# Changing a minibinder against a YlbF family regulator

The starting design was a 90-residue minibinder made of helices and loops. It had no well-defined position on its target, a YlbF family regulator, so no initial contacts could be trusted. All structures and binding effects here were computed, not measured, and may be mistaken.

Target sequence: MNVMELAAELGKMIKADPRIEELNRARAAYEADKELQAAVNEYNAQSEALNQEYRKDTPDQEFLKLIEERIHALYKQISMNVNMVALNAAQDAVNSFMNEVNGEITYQITGERPCTHDCSTCSGCEH

Starting binder sequence: SSPKKFKPNNLIFFILSLARSGKMSSEEVREEISEILRKVGNPSVREEALDAVERYIEKVEKGELSKKDIDRLNEVLEKVAKSSYYFYFQ

Computed backbone of the complex, before any changes:
């Protein structure tokens, strides 16, 4: 079996992993939640408006205050939404899983494992 | 319309704006952003983002924040947005 055939088998096994299945389910639920999608769309638009106003020579402080209040309300609504919570958790699980897969490949190539962001948990950590 | 992603760079910028407006302390802002950036898989991008955040906070504390500082921050946050595994399974 050559390297490319092994990579294909790895991809098939990753695709079948429960973490990937949960991500697919959570993404579909996120996309189907119309109230959440409306809130996310407005959050992105208000964030862009905030960015543009801060870039002005003399930003309008009352306008900034109103945008920031709206963004804060939208953030609370989005972050409490069950489909948003599930999607974030699923994404974190997949990120962690893929980091482990990549770490094993790197270990087999170099004899060393990459450190996570938190080097306090890695003995002999190198970048 | 197409489903929209909840962009982490928008959240980071919003949290930093709370420091500028005095609604959140610099220490609280650092802690919140560090948690968000812990999830950035590319260490080089994570460290650059942490450095950019610290410079932004320092400028806010000194009252010296400029449009160029905000532009510089936005450039780094674009790299954060592109470093997510979100695109891995689209």
């Amino acid at each position: 079996m050559n390297v490319m055939e092994l990579a294909a088998e790895l991809g098939k096994m990753i695709k079948a992993d429960p973490r990937i299945e949960e991500l697919n389910r959570a993404r579909a639920a996120y996309e189907a939640d119309k109230e959440l999608q409306a809130a996310v769309n407005e959050y992105n638009a208000q964030s862009e408006a905030l960015n543009q106003e801060y870039r002005k020579d003399t930003p309008d402080q009352e306008f900034l205050k109103l945008i920031e209040e709206r963004i804060h309300a939208l953030y609370k609504q989005i972050s409490m939404n069950v489909n948003m919570v599930a999607l974030n958790a699923a994404q974190d699980a997949v990120n962690s899983f893929m980091n482990e897969v990549n770490g094993e490949i790197t270990y087999q190539i170099t004899g060393e494992r990459p450190c996570t962001h938190d080097c306090s948990t890695c003995s002999g950590c190198e970048h | 319309s197409s489903p929209k992603k909840f962009k982490p760079n928008n959240l980071i910028f919003f949290i930093l704006s709370l420091a500028r407006s005095g609604k959140m302390s610099s220490e609280e802002v650092r802690e919140e952003i560090s948690e968000i950036l812990r999830k950035v898989g590319n260490p080089s991008v994570r460290e650059e983002a942490l450095d950019a955040v610290e410079r932004y906070i320092e400028k806010v504390e000194k009252g010296e924040l400029s449009k160029k500082d905000i532009d510089r921050l936005n450039e780094v946050l674009e790299k954060v947005a592109k470093s997510s595994y979100y695109f891995y399974f689209q």

Each design made changes to the template, meaning the best binder so far, and was compared with it. The starting design was the first template.

## R38K+Y86P

The short version for R38K+Y86P: no predicted change in binding. The binder's K38, in helix 2, kept a positive charge but found no lasting partner. Its loop residue P86, a proline replacing a large aromatic side chain, only grazed target N95. Neither change was kept.

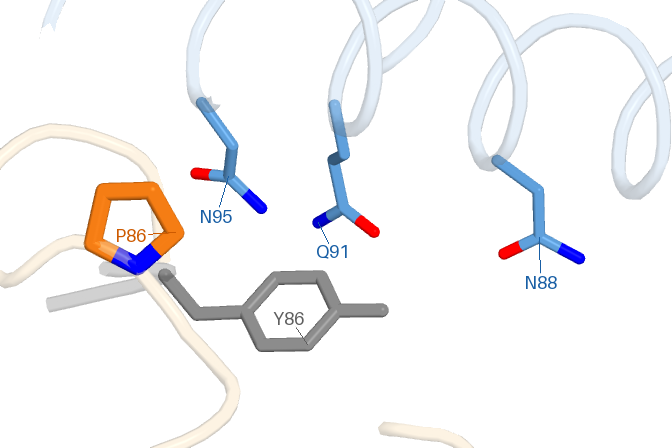
Y86P near target N88, Q91 and N95, with the old side chain gray, the new one orange and target residues blue. These views use one predicted model apiece and draw its polar contacts as dashes; the text follows the consensus of the predictions, so the two can differ.

## R20L+D71V

Against the target, R20L+D71V made for a worse predicted binder. Both changes traded charge for a hydrophobic side chain, in helices 1 and 4 respectively. The binder still had no reliable placement, so contacts could not explain the decline.

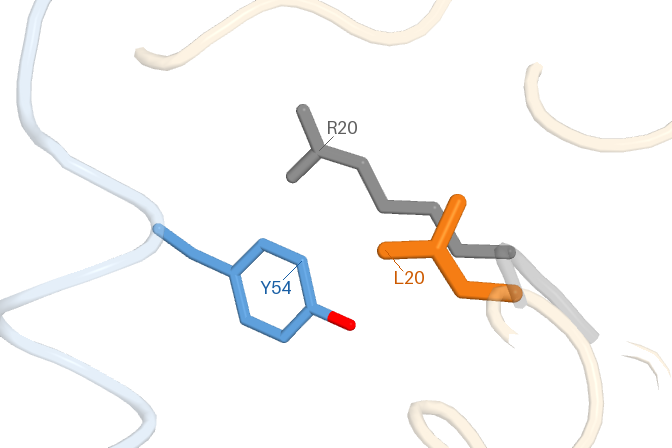
R20L with target Y54.

## K4R+F13Y+F89L

Judged against the template, the K4R+F13Y+F89L variant's modelled hold was looser. These changes kept a positive charge in the N-terminal loop, added a hydroxyl in helix 1 and removed a ring from the C-terminal tail. The pose stayed uncertain, and no single change could be blamed.

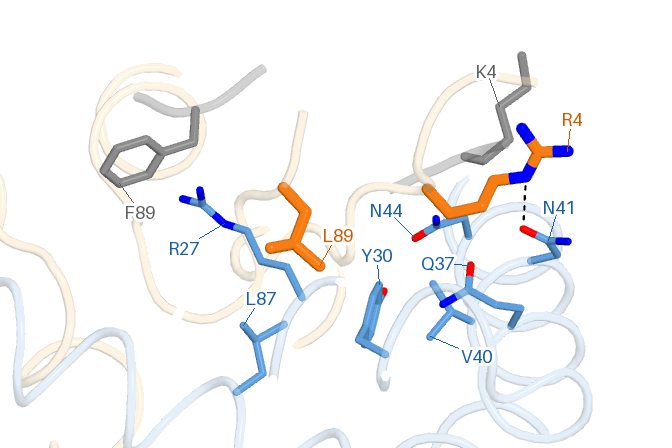
F89L and K4R with target R27, Y30, Q37, V40, N41, N44 and L87, the old binder laid onto the new pose.

## K23E+L37F

Carrying K23E+L37F, the binder formed a weaker predicted interaction than the template did. One change reversed a loop charge, and the other added bulk to helix 2. No dependable contacts emerged to show which mattered.

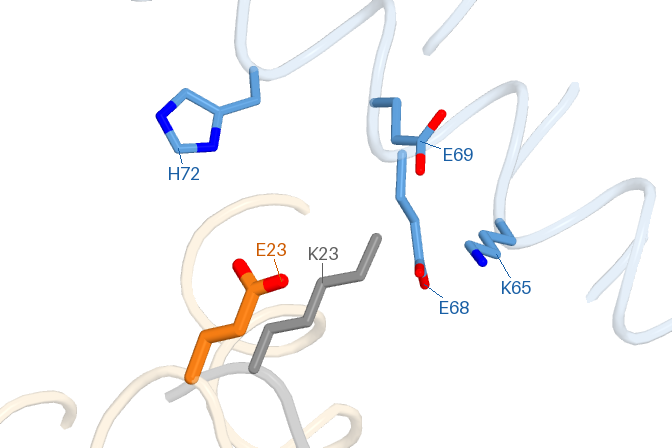
K23E with target K65, E68, E69 and H72.

## P3L+S21L+V40L

The predicted effect of P3L+S21L+V40L was weaker binding. Leucine replaced a rigid proline and a valine in loops, and a small polar residue in helix 1. The added hydrophobic bulk did not settle the binder onto the target.

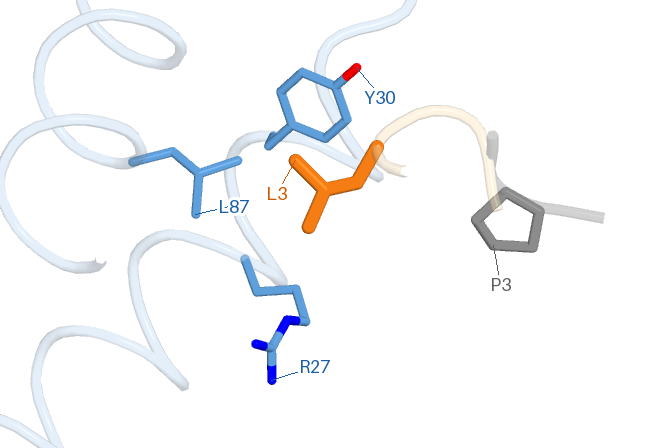
P3L with target R27, Y30 and L87, the old binder laid onto the new pose.

## N10V+L11M+L37Q

For N10V+L11M+L37Q, the short version was that binding was expected to be worse. Helix 1 lost an amide and gained a flexible methionine, while helix 2 exchanged a hydrophobic residue for a polar one. Placement remained unresolved, as did the cause.

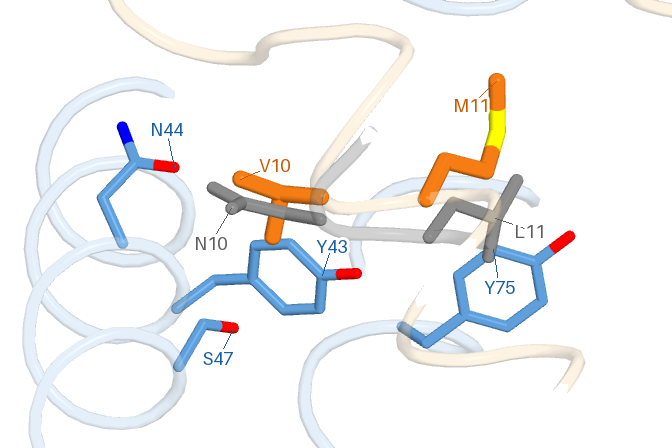
N10V and L11M with target Y43, N44, S47 and Y75.

## F14R

F14R made for a worse binder in the prediction. Neither version had trustworthy contacts, but because this change came alone, it suggested that the helix 1 position suited an aromatic ring better than a long, charged side chain.

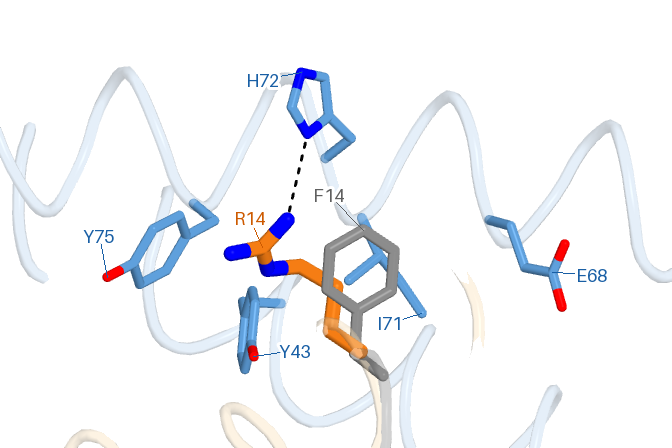
F14R with target Y43, E68, I71, H72 and Y75.

## V40Y+G41H

Beside the template, the V40Y+G41H variant had a looser computed hold. Two rings entered the loop after helix 2, one displacing a flexible glycine. Without a settled complex, the reason was unclear.

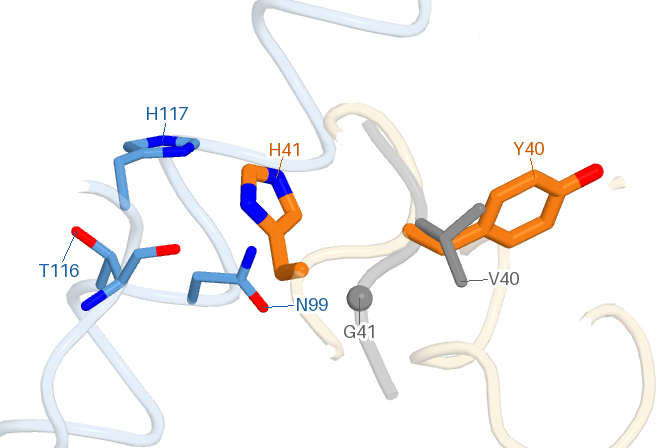
G41H and V40Y with target N99, T116 and H117.

## S17E+N74D

With S17E+N74D, the binder's predicted interaction was weaker than the template's. Helices 1 and 4 each exchanged a neutral polar residue for an acid. Again the binder found no definite position, and both changes were dropped.

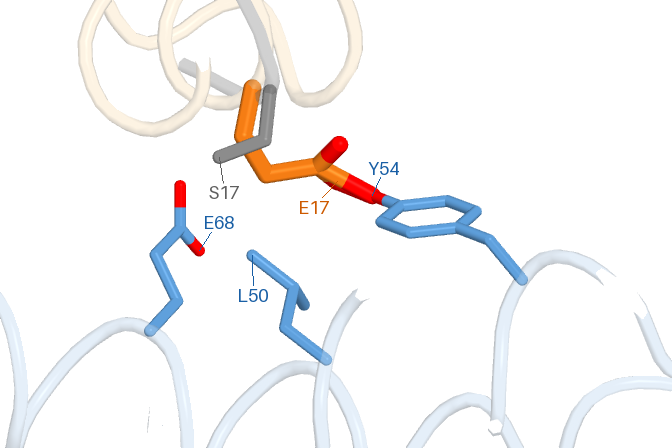
S17E with target L50, Y54 and E68.

## K4R

The predicted effect of K4R was neither stronger nor weaker binding. This conservative loop change left the pose undefined and was not kept. Its neutrality suggested that the earlier decline with K4R+F13Y+F89L involved at least one of the other changes.

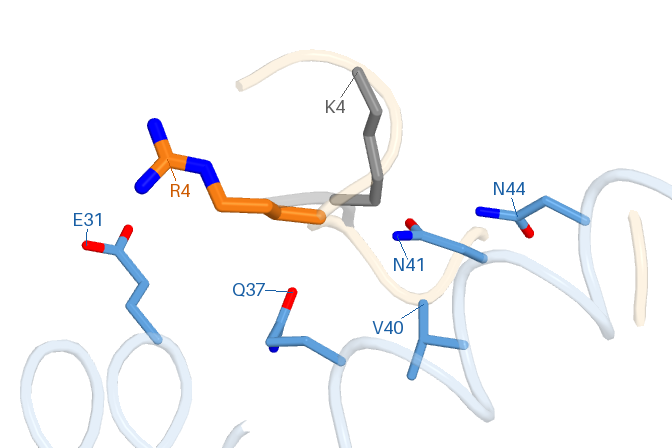
K4R with target E31, Q37, V40, N41 and N44.

## R20N+I70V

The short version for R20N+I70V: better predicted binding. The previously unplaced binder now took a defined position. Its N20, in helix 1, hydrogen-bonded to target Y54 and lay against it, while its V70, in helix 4, packed against target Y54 and R55.

Tyrosine offers both a ring for packing and a hydroxyl for hydrogen bonding, which suits an amide and a small hydrophobic partner. Shorter side chains may have let both helices approach, and removing the binder's arginine may have eased repulsion near target R55. Shortening and charge removal were no guarantee, however, since R20L+D71V had also done both. The pair shared the credit and became the template.

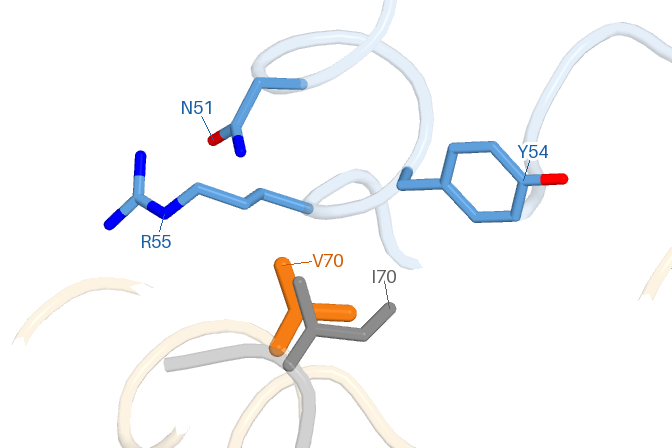
I70V with target N51, Y54 and R55.

## S17G+F89P

Against the target, S17G+F89P made for a much worse predicted binder. The template's S17, in helix 1, had packed against target Y54 and hydrogen-bonded to target E68, whereas its tail residue F89 had no consistent contact. The variant lost its defined pose. Glycine lacks serine's hydroxyl and tends to destabilize helices, making it the likelier culprit, though the proline was not tested separately.

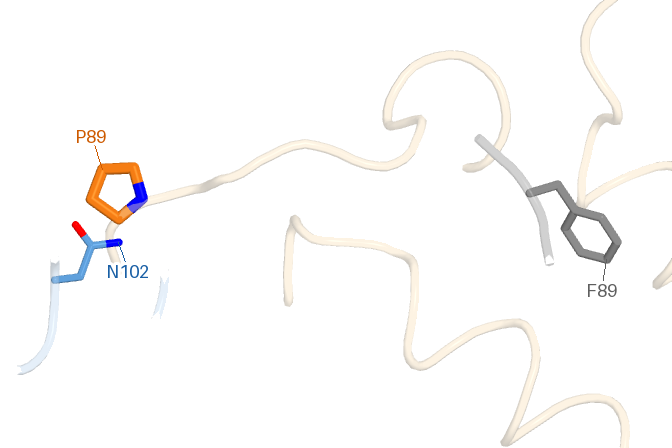
F89P with target N102, the variant laid onto the earlier design's pose.

## N10I

Judged against the template, the N10I variant's modelled hold was far looser. The binder's N10, in helix 1, had fitted against target Y43 and S47 and hydrogen-bonded to target N44. With isoleucine, no reliable pose remained. A branched hydrocarbon cannot make that bond and probably suited this polar patch poorly.

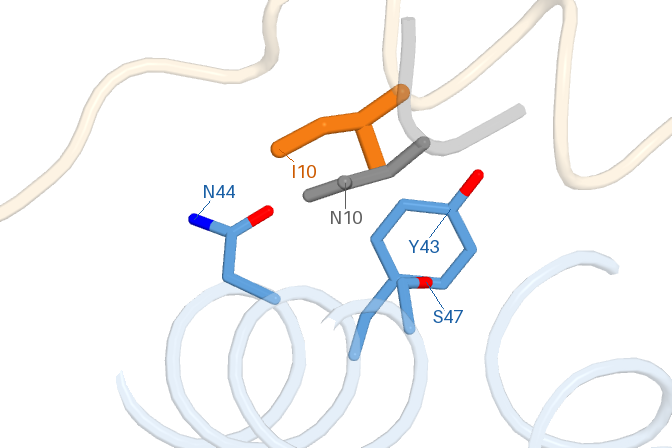
N10I with target Y43, N44 and S47.

## S17D+F89K

Carrying S17D+F89K, the binder formed a far weaker predicted interaction than the template did, and its placement became uncertain. Aspartate would have put a negative charge where the binder's serine had bonded to acidic target E68. Repulsion was plausible, although the lysine in the tail could have contributed. Glutamate, glycine and aspartate at binder position 17 had all accompanied declines, always alongside another change.

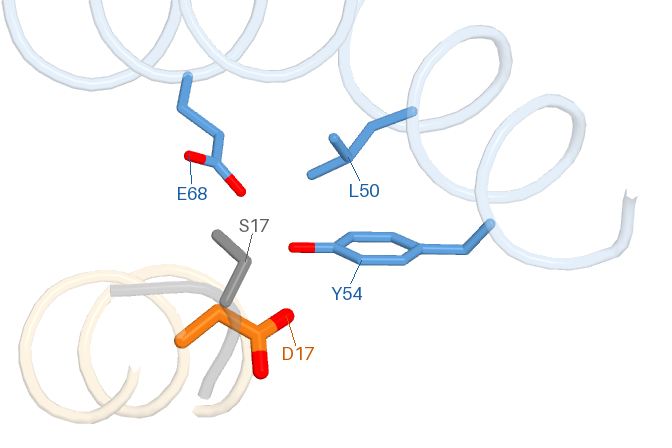
S17D with target L50, Y54 and E68.

## P3R+K5S+F13S

The computed effect of P3R+K5S+F13S was much weaker binding. In the template, loop residue P3 had rested against target E31, and K5 had made a backbone hydrogen bond with target N44. The binder's F13, in helix 1, had covered target L50, N51 and Y54.

The variant no longer docked convincingly. Serine could preserve a backbone bond but could not fill the space of a phenylalanine, so F13S was a reasonable, unproven suspect.

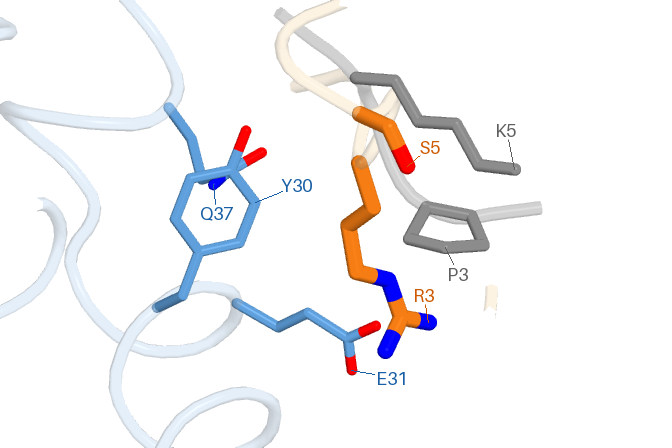
K5S and P3R with target Y30, E31 and Q37.

## K4H

For K4H, the short version was that binding was expected to improve. The binder's K4, in the N-terminal loop, had made a backbone hydrogen bond with target Y30 and packed against target N41. Histidine kept both contacts, added a backbone bond with target Q37, and packed against Q37 and V40 as well. A shorter, largely neutral side chain may have seated the loop better than lysine or arginine.

Elsewhere, binder F6 reached target V40 and binder K23 formed a salt bridge with target E68, while binder V70 lost touch with target Y54. This design became the template.

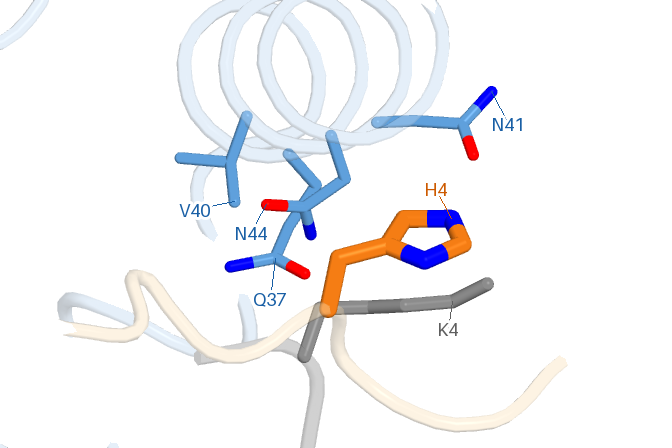
K4H with target Q37, V40, N41 and N44.

## L11I

L11I made for a worse predicted binder. The template's L11, in helix 1, had a backbone hydrogen bond with target Y43 and packed against target Y75. Isoleucine kept both and added packing against Y43, and binder K39 gained a salt bridge with target D92.

These contacts did not explain the decline. Isoleucine branches closer to the backbone and may have fitted the helix less comfortably. Leucine stayed.

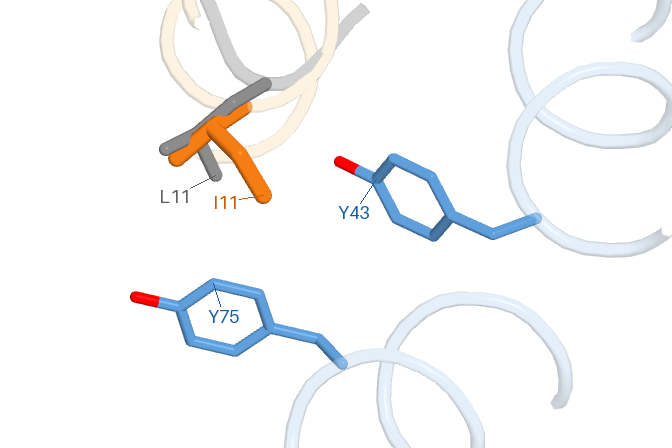
L11I with target Y43 and Y75.

## N10D

Relative to the template, the N10D variant's computed hold was far looser. The defined pose disappeared, and with it the binder's contacts from position 10 to target Y43, N44 and S47. Aspartate is almost the same shape as asparagine, but it is charged and its side chain cannot donate a hydrogen bond. Together with N10I, this suggested that the site needed a neutral amide.

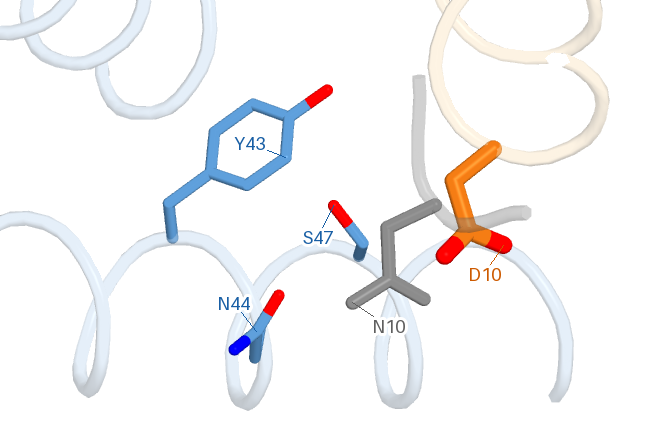
N10D with target Y43, N44 and S47.

## H4T+G41Q+S84M

With H4T+G41Q+S84M, the binder's predicted interaction was far stronger than the template's. Its T4 retained the backbone bonds with target Y30 and Q37 and the packing against target V40 and N41, giving up only the packing against Q37.

The binder's G41 and S84 had made no persistent contacts. Now its loop residue Q41 lay against target N95 and hydrogen-bonded to target N99, a natural pairing of amides. Its M84, in helix 4, made a backbone hydrogen bond with target N95.

Elsewhere, binder S21 bonded to target E68, binder K39 paired with target D92, and binder V70 regained target Y54, while binder F6 left target V40. A better modelled grip around target N95 may have driven the gain, but no change was isolated. All three were kept.

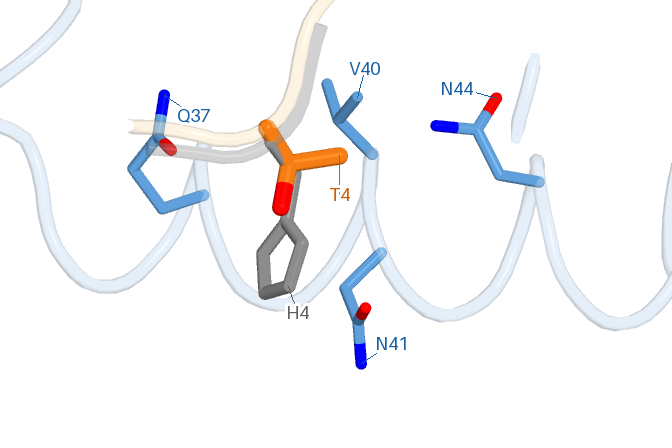
H4T with target Q37, V40, N41 and N44.

## The final design and what this target wants

The best design overall carried K4T+R20N+G41Q+I70V+S84M. It had a well-defined modelled interface and was predicted to bind far better than the start.

Final binder sequence: SSPTKFKPNNLIFFILSLANSGKMSSEEVREEISEILRKVQNPSVREEALDAVERYIEKVEKGELSKKDVDRLNEVLEKVAKSMYYFYFQ

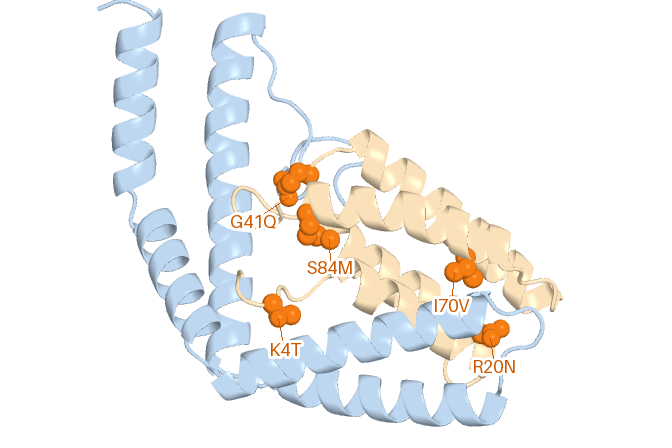
The whole final complex, with the target pale blue, the binder pale orange and side chains that differ from the start as orange spheres.

The predictions favored a helix 1 that mixed hydrophobic and neutral polar side chains. Binder F13 covered target L50, N51 and Y54, binder F14 met target E68, I71 and H72, and binder L11 packed against target Y75. Single changes supported asparagine at 10, leucine at 11 and phenylalanine at 14. Binder S17 and S21 offered small hydroxyl side chains to target E68.

Around target Y54 and R55, the favored pair was the binder's compact N20 and V70. Nearby, binder D71 formed a salt bridge with target R55 and binder N74 bonded to target N51, though binder K67 left a like charge close to R55.

In the N-terminal loop, the predictions favored histidine or threonine at binder position 4, with backbone bonds to target Y30 and Q37. Binder F6 supplied a ring against target Y43, Y75, I78 and M84.

At the other end, binder Q41, M84 and Y86 gathered around target N95, with binder K39 opposite target D92. Binder F87 packed against target I20, L23, V94 and M98, and binder Y85 and Y88 against target Q91. These tail aromatics were supported mainly by their contacts, since none was changed alone.

The predictions argued most clearly against isoleucine or aspartate at binder position 10, isoleucine at 11 and arginine at 14. Less certainly, because other changes came with them, they disfavored glycine or an acid at 17 and a small side chain at 13.